# Side-chain changes in a nanobody against dihydrofolate reductase

The target is dihydrofolate reductase from Gammaproteobacteria: MKLSLIVATAHDNVIGRNNELPWHLPQDLKYFKSVTLGKPIIMGRKTFESIGKPLPGRTNIVVTRQKDWNFSGVLVAKGVEDALEVAQTFRNELNTSTEEIMVIGGAEIYRSALPIADRVYLTKIDARIDGADAFFPELPSKQWKLISELSGESDASIKHKFLVYDRVNF

The starting nanobody, numbered sequentially along its chain: EVQLVESGGGLVQPGGSLTLSCAASGFTFSLYNMAWYRQAPGKKRELVAGIFSGGATLYMDSVKGRFTISRDNAKNSVYLQMNSLRAEDTAVYYCAAIKNFLIEDAYWGQGTLVTVSS

Computed backbone of the complex, before any changes:
Amino acid sequence: MKLSLIVATAHDNVIGRNNELPWHLPQDLKYFKSVTLGKPIIMGRKTFESIGKPLPGRTNIVVTRQKDWNFSGVLVAKGVEDALEVAQTFRNELNTSTEEIMVIGGAEIYRSALPIADRVYLTKIDARIDGADAFFPELPSKQWKLISELSGESDASIKHKFLVYDRVNF
Amino acid sequence: EVQLVESGGGLVQPGGSLTLSCAASGFTFSLYNMAWYRQAPGKKRELVAGIFSGGATLYMDSVKGRFTISRDNAKNSVYLQMNSLRAEDTAVYYCAAIKNFLIEDAYWGQGTLVTVSS
Repeated sequence: MKLSLIVATAHDNVIGRNNELPWHLPQDLKYFKSVTLGKPIIMGRKTFESIGKPLPGRTNIVVTRQKDWNFSGVLVAKGVEDALEVAQTFRNELNTSTEEIMVIGGAEIYRSALPIADRVYLTKIDARIDGADAFFPELPSKQWKLISELSGESDASIKHKFLVYDRVNF
Repeated sequence: EVQLVESGGGLVQPGGSLTLSCAASGFTFSLYNMAWYRQAPGKKRELVAGIFSGGATLYMDSVKGRFTISRDNAKNSVYLQMNSLRAEDTAVYYCAAIKNFLIEDAYWGQGTLVTVSS
């Protein structure tokens, strides 16, 4: 099983705390769907509550320490490591054969998952946000290799690039 | 029922100023990020400025230093102060309300026309 993160960042690694960014960028949403459909997705409780419903076509796993939290159509895990076990257990029941599990946010879950992640799908948004309070961790070049770079469509409402990084094998 | 109503557009000379307003109703305004977009004739709609529910702001390079976005949660309103206007700022300006960009739901206003012309 490969653990991957998917994230959109502004300048200086700024992200929305719960994926709550003030832009409407259908090209990034289309990319997000293309990468995540048919795969287990892991997110924090506050990110899930901001979205408001399970994302269709994907196994939704919500990480929370709240003992009795539940939501119809969602699997619950106590942490990222537990979420990986949950994803493996339910892979066969959902008749899904994916080898990739996707972390979709928020900031706390990205921070917990990055040390054990194999790949990062990073959309770089050409915007500067002043007064931001949530950030995606740095990807040191000694540990992460850029394996794909694709410029966003020239007619998008905001300039962006789709980058993919793999962890360097030892 | 969600409504976003823009106002304050008009005709202005280069170097002039305008303030756009957007009044919101039908949702919990303080939980939403707000943005201004614009669409010039023959062009795609583009982001101009955004303001997070928590007050963080962003500006596109083309307007940075000239435009200021602000919000008043007590009045359910967002504003765009536009200074040092240029001909290329001519567009229909749209207010948008966005809670989470991982879903397609965004609320849009009808737009207000800004024309910068001698």

All structures and effects on binding described here are computed, and none has been tested by experiment.

## Trial 1: Asn33 to alanine

With alanine in place of Asn33, in the binder's CDR1 loop, computed binding goes up. Asparagine hydrogen-bonds to the backbone of target Glu20 and rests against Leu21 and Pro22. Alanine leaves Leu21 and bonds to Glu20 through its own backbone, while binder Ser53 gains hydrogen bonds to the same glutamate. The smaller side chain probably lets this target loop settle closer. The variant becomes the parent sequence.

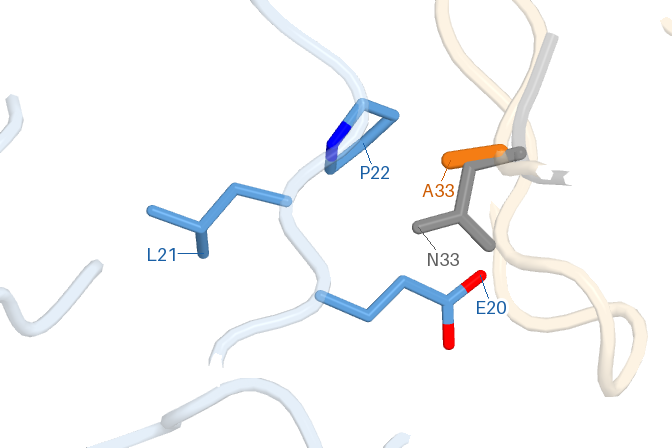
Alanine (orange) in place of Asn33 (gray), with target Glu20, Leu21 and Pro22 (blue). Each close-up shows one of several predicted models, with close polar atoms joined by dashes; the text follows the consensus of the predictions, so the two can differ.

## Trial 2: Phe101 to isoleucine, Ala106 to asparagine

Isoleucine in place of Phe101 and asparagine in place of Ala106, both in CDR3, leave computed binding about level. Isoleucine keeps the backbone hydrogen bond with target Asn19 but no longer reaches Asp28 or Leu29. Asparagine hydrogen-bonds to target His24, where alanine only packed. Loss and gain may cancel, and the parent sequence stays.

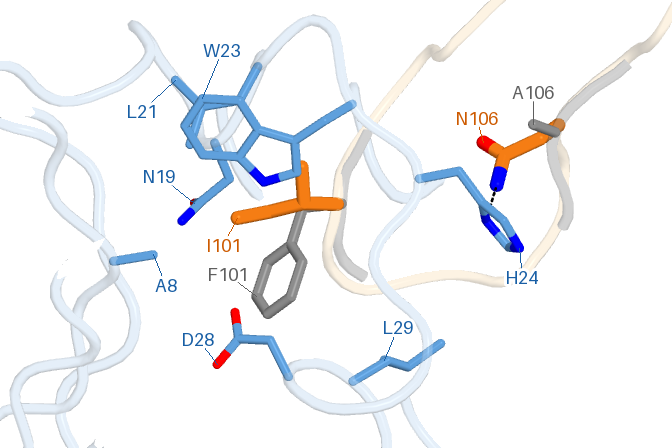
Isoleucine at 101 and asparagine at 106, with target Asn19, Leu21 and His24.

## Trial 3: Thr57 to serine

Computed binding holds steady with serine in place of Thr57, in CDR2. Either residue pairs with target Asp130 backbone to backbone, so threonine's extra methyl group appears dispensable. The change is not kept.

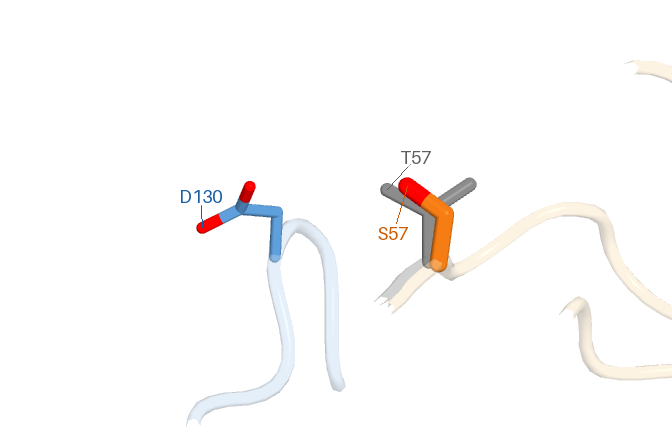
Serine in place of Thr57, with target Asp130.

## Trial 4: Lys99 to arginine, Ile103 to threonine

CDR3 takes arginine in place of Lys99 and threonine in place of Ile103, and computed binding scarcely moves. Arginine preserves lysine's contact with target Ser50 and adds a hydrogen bond to its backbone, without evident benefit. Position 103 only grazes the target in either form. Neither change is carried forward.

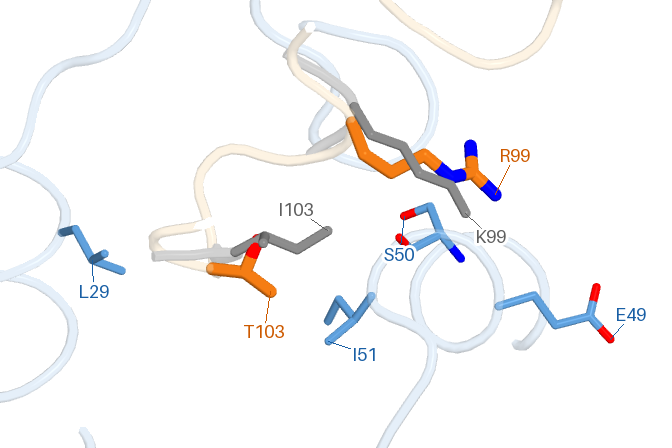
Arginine at 99 and threonine at 103, with target Leu29, Ser50 and Ile51.

## Trial 5: Phe52 to tryptophan, Glu104 to valine

With tryptophan in place of Phe52 in CDR2 and valine in place of Glu104 in CDR3, computed binding goes down. The larger ring adds contacts with target Gly16 and Leu21 and a hydrogen bond to the Glu20 backbone. Valine gives up a salt bridge with target Lys33 and most of the contact with Leu29. The ring may fit awkwardly despite its extra contacts, or the losses at 104 may dominate. Both changes are dropped.

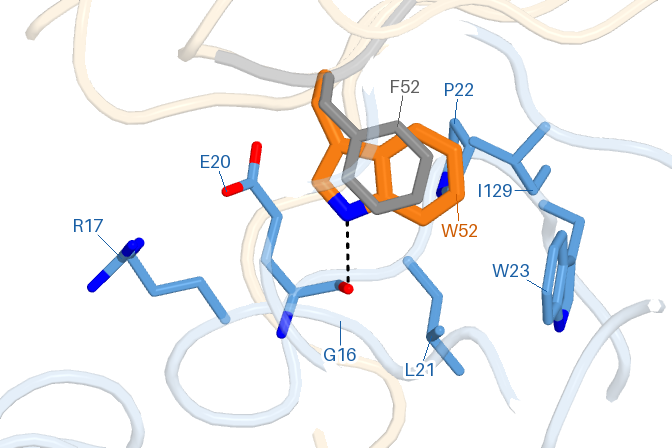
Tryptophan in place of Phe52, with target Gly16, Glu20, Pro22 and Ile129.

## Trial 6: Phe52 to histidine, Ile98 to threonine

Histidine in place of Phe52, together with threonine in place of Ile98 in CDR3, sends computed binding sharply down. Histidine loses target Ile129, and threonine loses the packing against target Pro22 and Trp23. Each gains a hydrogen bond to the target backbone, but polar groups must shed water to form such bonds, which probably repay little of the lost hydrophobic contact. The parent sequence stands.

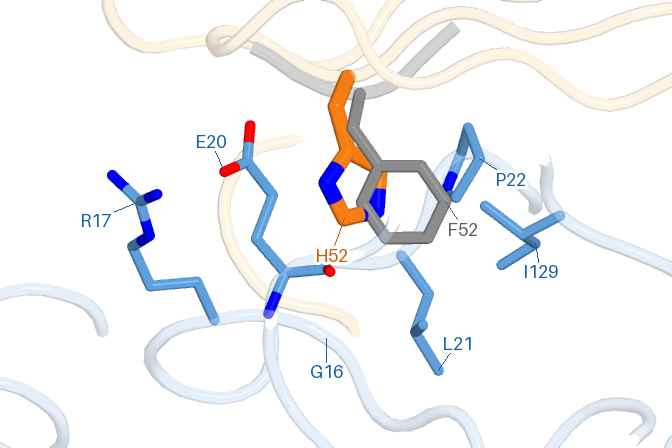
Histidine in place of Phe52, with target Glu20, Pro22 and Ile129.

## Trial 7: Leu58 to glutamine, Glu104 to isoleucine

With glutamine in place of Leu58 in CDR2 and isoleucine in place of Glu104, computed binding goes far down. The variant cannot be placed reliably on the target, so its contacts are unknown. In the parent sequence, which is retained, Leu58 covers target Pro22, Trp23 and Ile129. An amide plausibly suits that nonpolar patch poorly, though removing Glu104 may also contribute.

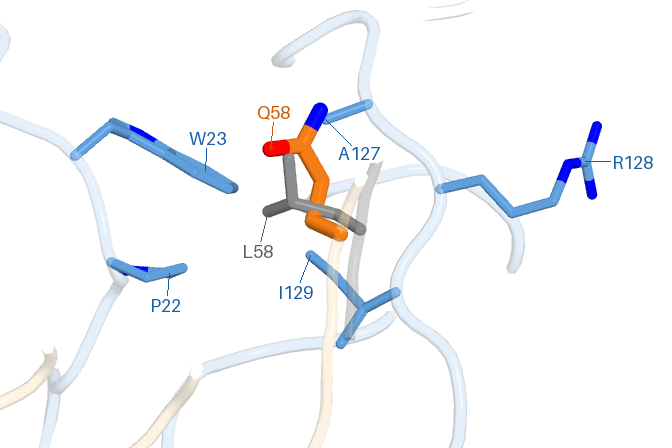
Glutamine in place of Leu58, with target Pro22, Trp23 and Ile129.

## Trial 8: Ile103 to threonine, Glu104 to aspartate

Threonine in place of Ile103 and aspartate in place of Glu104 make little difference to computed binding, and neither is kept. Position 103 remains peripheral. The shorter acid still lies against target Leu29 but loses the salt bridge to target Lys33, which suggests that this bridge contributes little.

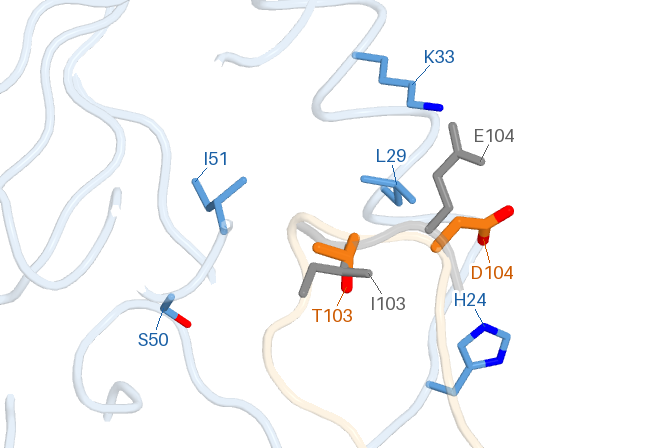
Threonine at 103 and aspartate at 104, with target Leu29, Lys33 and Ile51.

## Trial 9: Ser53 to arginine, Leu102 to tyrosine

With arginine in place of Ser53 in CDR2 and tyrosine in place of Leu102 in CDR3, computed binding goes down. Tyrosine retains leucine's packing and adds hydrogen bonds to target Asn19 and the backbone of target Ile104. Arginine trades serine's hydrogen bonds to target Glu20 for a salt bridge, while binder Ala33 and Phe52 lose hold of that glutamate. This disruption may outweigh the gains, and the pair is set aside.

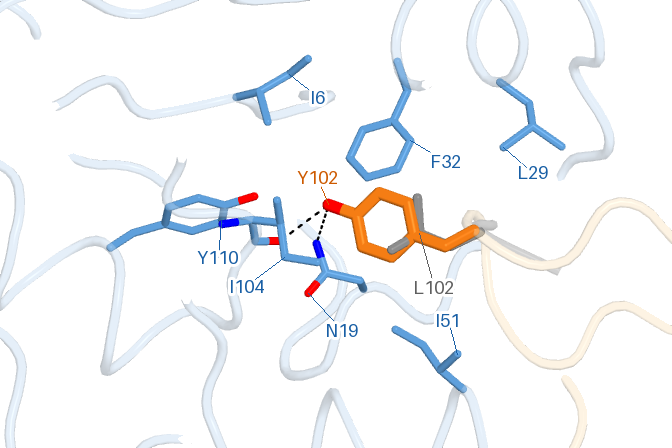
Tyrosine in place of Leu102, with target Asn19, Phe32, Ile51 and Ile104.

## Trial 10: Phe101 to tyrosine, Ala106 to valine

CDR3 takes tyrosine in place of Phe101 and valine in place of Ala106, and computed binding goes up. Tyrosine leaves target Asp28 and Leu29, packs against Ala8 and hydrogen-bonds to its backbone, suggesting that a polar tip is useful here. Valine, like alanine, touches target His24. Either change could account for the gain, and both enter the parent sequence.

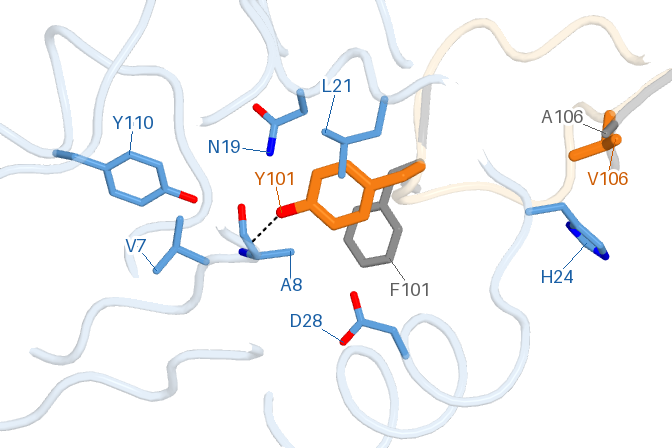
Tyrosine at 101 and valine at 106, with target Ala8, Asn19, Leu21 and His24.

## Trial 11: Ile51 to tryptophan, Lys99 to tyrosine

Tryptophan in place of the binder's Ile51, in CDR2, and tyrosine in place of Lys99 bring computed binding down. Position 51 still only brushes target Pro22, and position 99 still meets target Ser50. Nearby, binder Asn100 loses packing with target Asn19, as does binder Leu102 with target Ile104. Added bulk may shift CDR3, but the contacts offer no firm explanation. The parent sequence is unchanged.

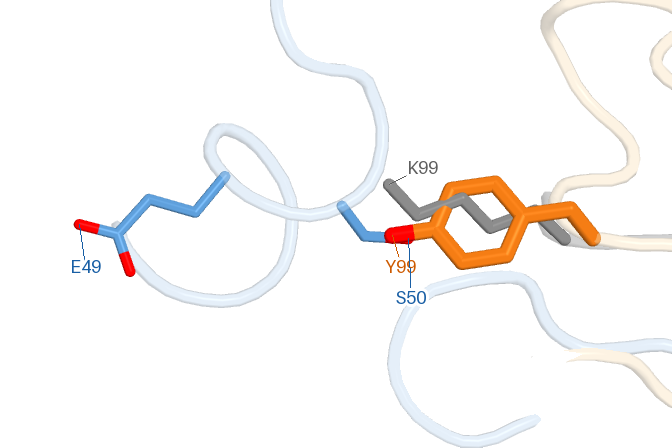
Tyrosine in place of Lys99, with target Glu49 and Ser50.

## Trial 12: Tyr101 to arginine, Leu102 to asparagine

With arginine in place of Tyr101 and asparagine in place of Leu102, computed binding goes up. Arginine gives up tyrosine's hydrogen bond to target Ala8 but lies along Val7, Ala8 and Leu21, forming a salt bridge with Asp28 and a hydrogen bond to Thr123. Its long stem and charged tip seem well matched to a nonpolar pocket containing an acid. Asparagine hydrogen-bonds to target Asn19 and stays against Phe32. Both changes pass into the parent sequence.

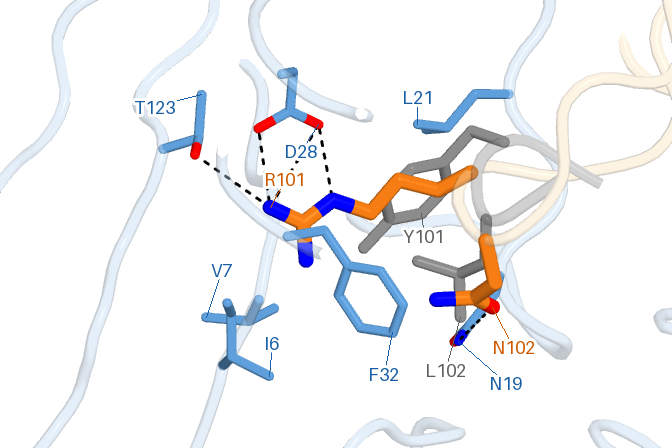
Arginine at 101 and asparagine at 102, with target Asn19, Asp28, Phe32 and Thr123.

## Trial 13: Ala33 to isoleucine, Ser53 to lysine

Isoleucine in place of Ala33 and lysine in place of Ser53 drive computed binding steeply down. Both positions lose their hydrogen bonds to target Glu20, although lysine forms a salt bridge with it. As in trial 9, charge pairing seems a poor substitute for the close approach that small residues allow. Neither change is kept.

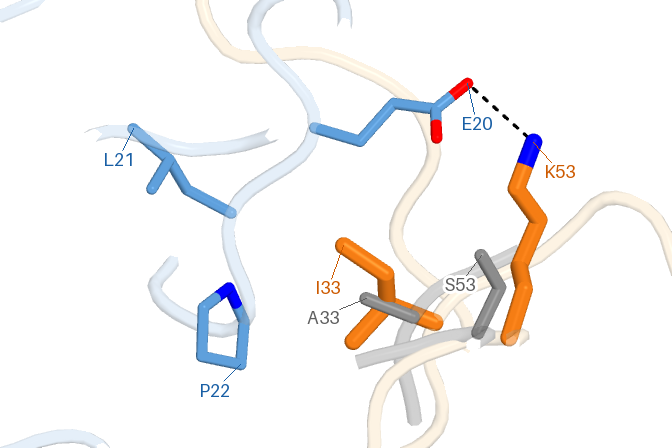
Isoleucine at 33 and lysine at 53, with target Glu20, Leu21 and Pro22.

## Trial 14: Lys99 to arginine, Asn102 to leucine

With arginine in place of Lys99 and leucine in place of Asn102, computed binding stays about the same, and the parent sequence is retained. Arginine loses the hydrogen bond that lysine now makes to the target Ser50 backbone. Leucine packs against target Asn19 instead of bonding to it. Since leucine returns at no apparent cost, Arg101 is the likelier source of the gain in trial 12, although the change at 99 clouds the comparison.

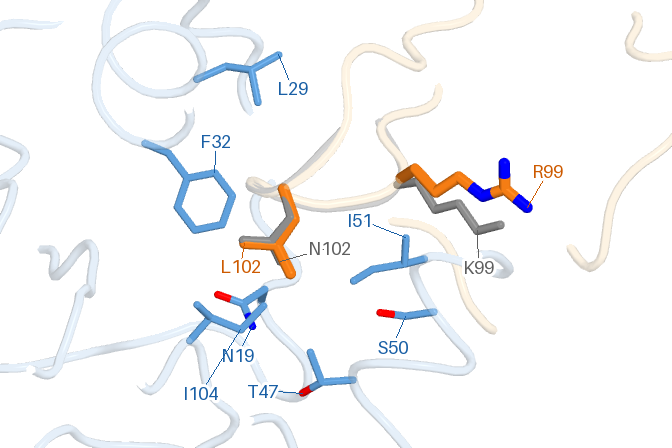
Arginine at 99 and leucine at 102, with target Asn19, Phe32, Ser50 and Ile51.

## Trial 15: Ala33 to lysine, Ala56 to aspartate

The binder takes lysine in place of Ala33 and, in CDR2, aspartate in place of Ala56; computed binding goes down by a wide margin. No trustworthy model of the complex emerges. The two alanines sit against target loops, one at Glu20 and Pro22 and the other at Gly131, where larger, charged groups may lack room. Both changes are discarded.

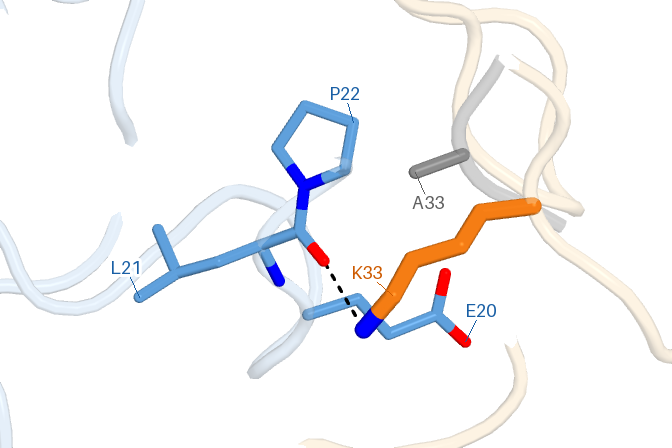
Lysine in place of Ala33, with target Glu20, Leu21 and Pro22.

## The resulting design

The best design overall comes from trial 12: EVQLVESGGGLVQPGGSLTLSCAASGFTFSLYAMAWYRQAPGKKRELVAGIFSGGATLYMDSVKGRFTISRDNAKNSVYLQMNSLRAEDTAVYYCAAIKNRNIEDVYWGQGTLVTVSS

It differs from the start at Ala33, Arg101, Asn102 and Val106. Its computed binding is far higher, and its interface is modeled with confidence.

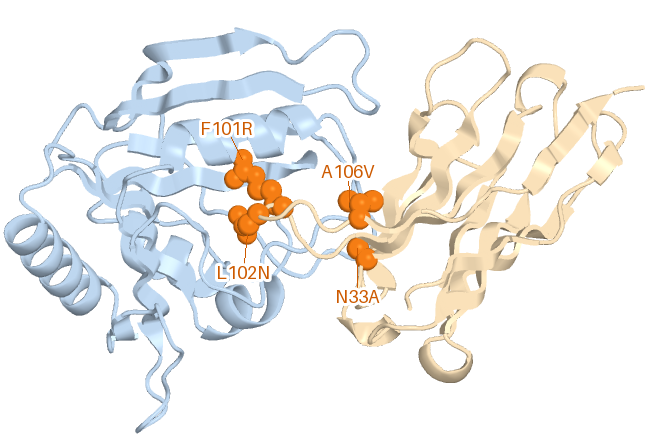
The final complex, with the target pale blue, the binder pale orange and the changed side chains as orange spheres.

## What the predictions favor

Around target Glu20, the predictions favor small binder residues, Ala33 and Ser53, that hydrogen-bond at close range. The target patch of Pro22, Trp23 and Ile129 appears to want hydrophobic cover from binder Phe52, Leu58 and Ile98. At binder position 101, the preferred designs offer a long side chain with a polar tip, above all an arginine reaching target Asp28.

There is more latitude elsewhere in the binder: serine or threonine at 57, lysine or arginine at 99, leucine or asparagine at 102, isoleucine or threonine at 103, and either acid at 104.

The cautions all rest on paired changes. Computed binding is lower in variants with bulky residues at 33 or 53, polar replacements over the hydrophobic patch, larger aromatic residues at 51, 52 or 99, or a nonpolar residue at 104. An added hydrogen bond or salt bridge is best avoided when it costs the close fit along the target loop from Glu20 to Trp23.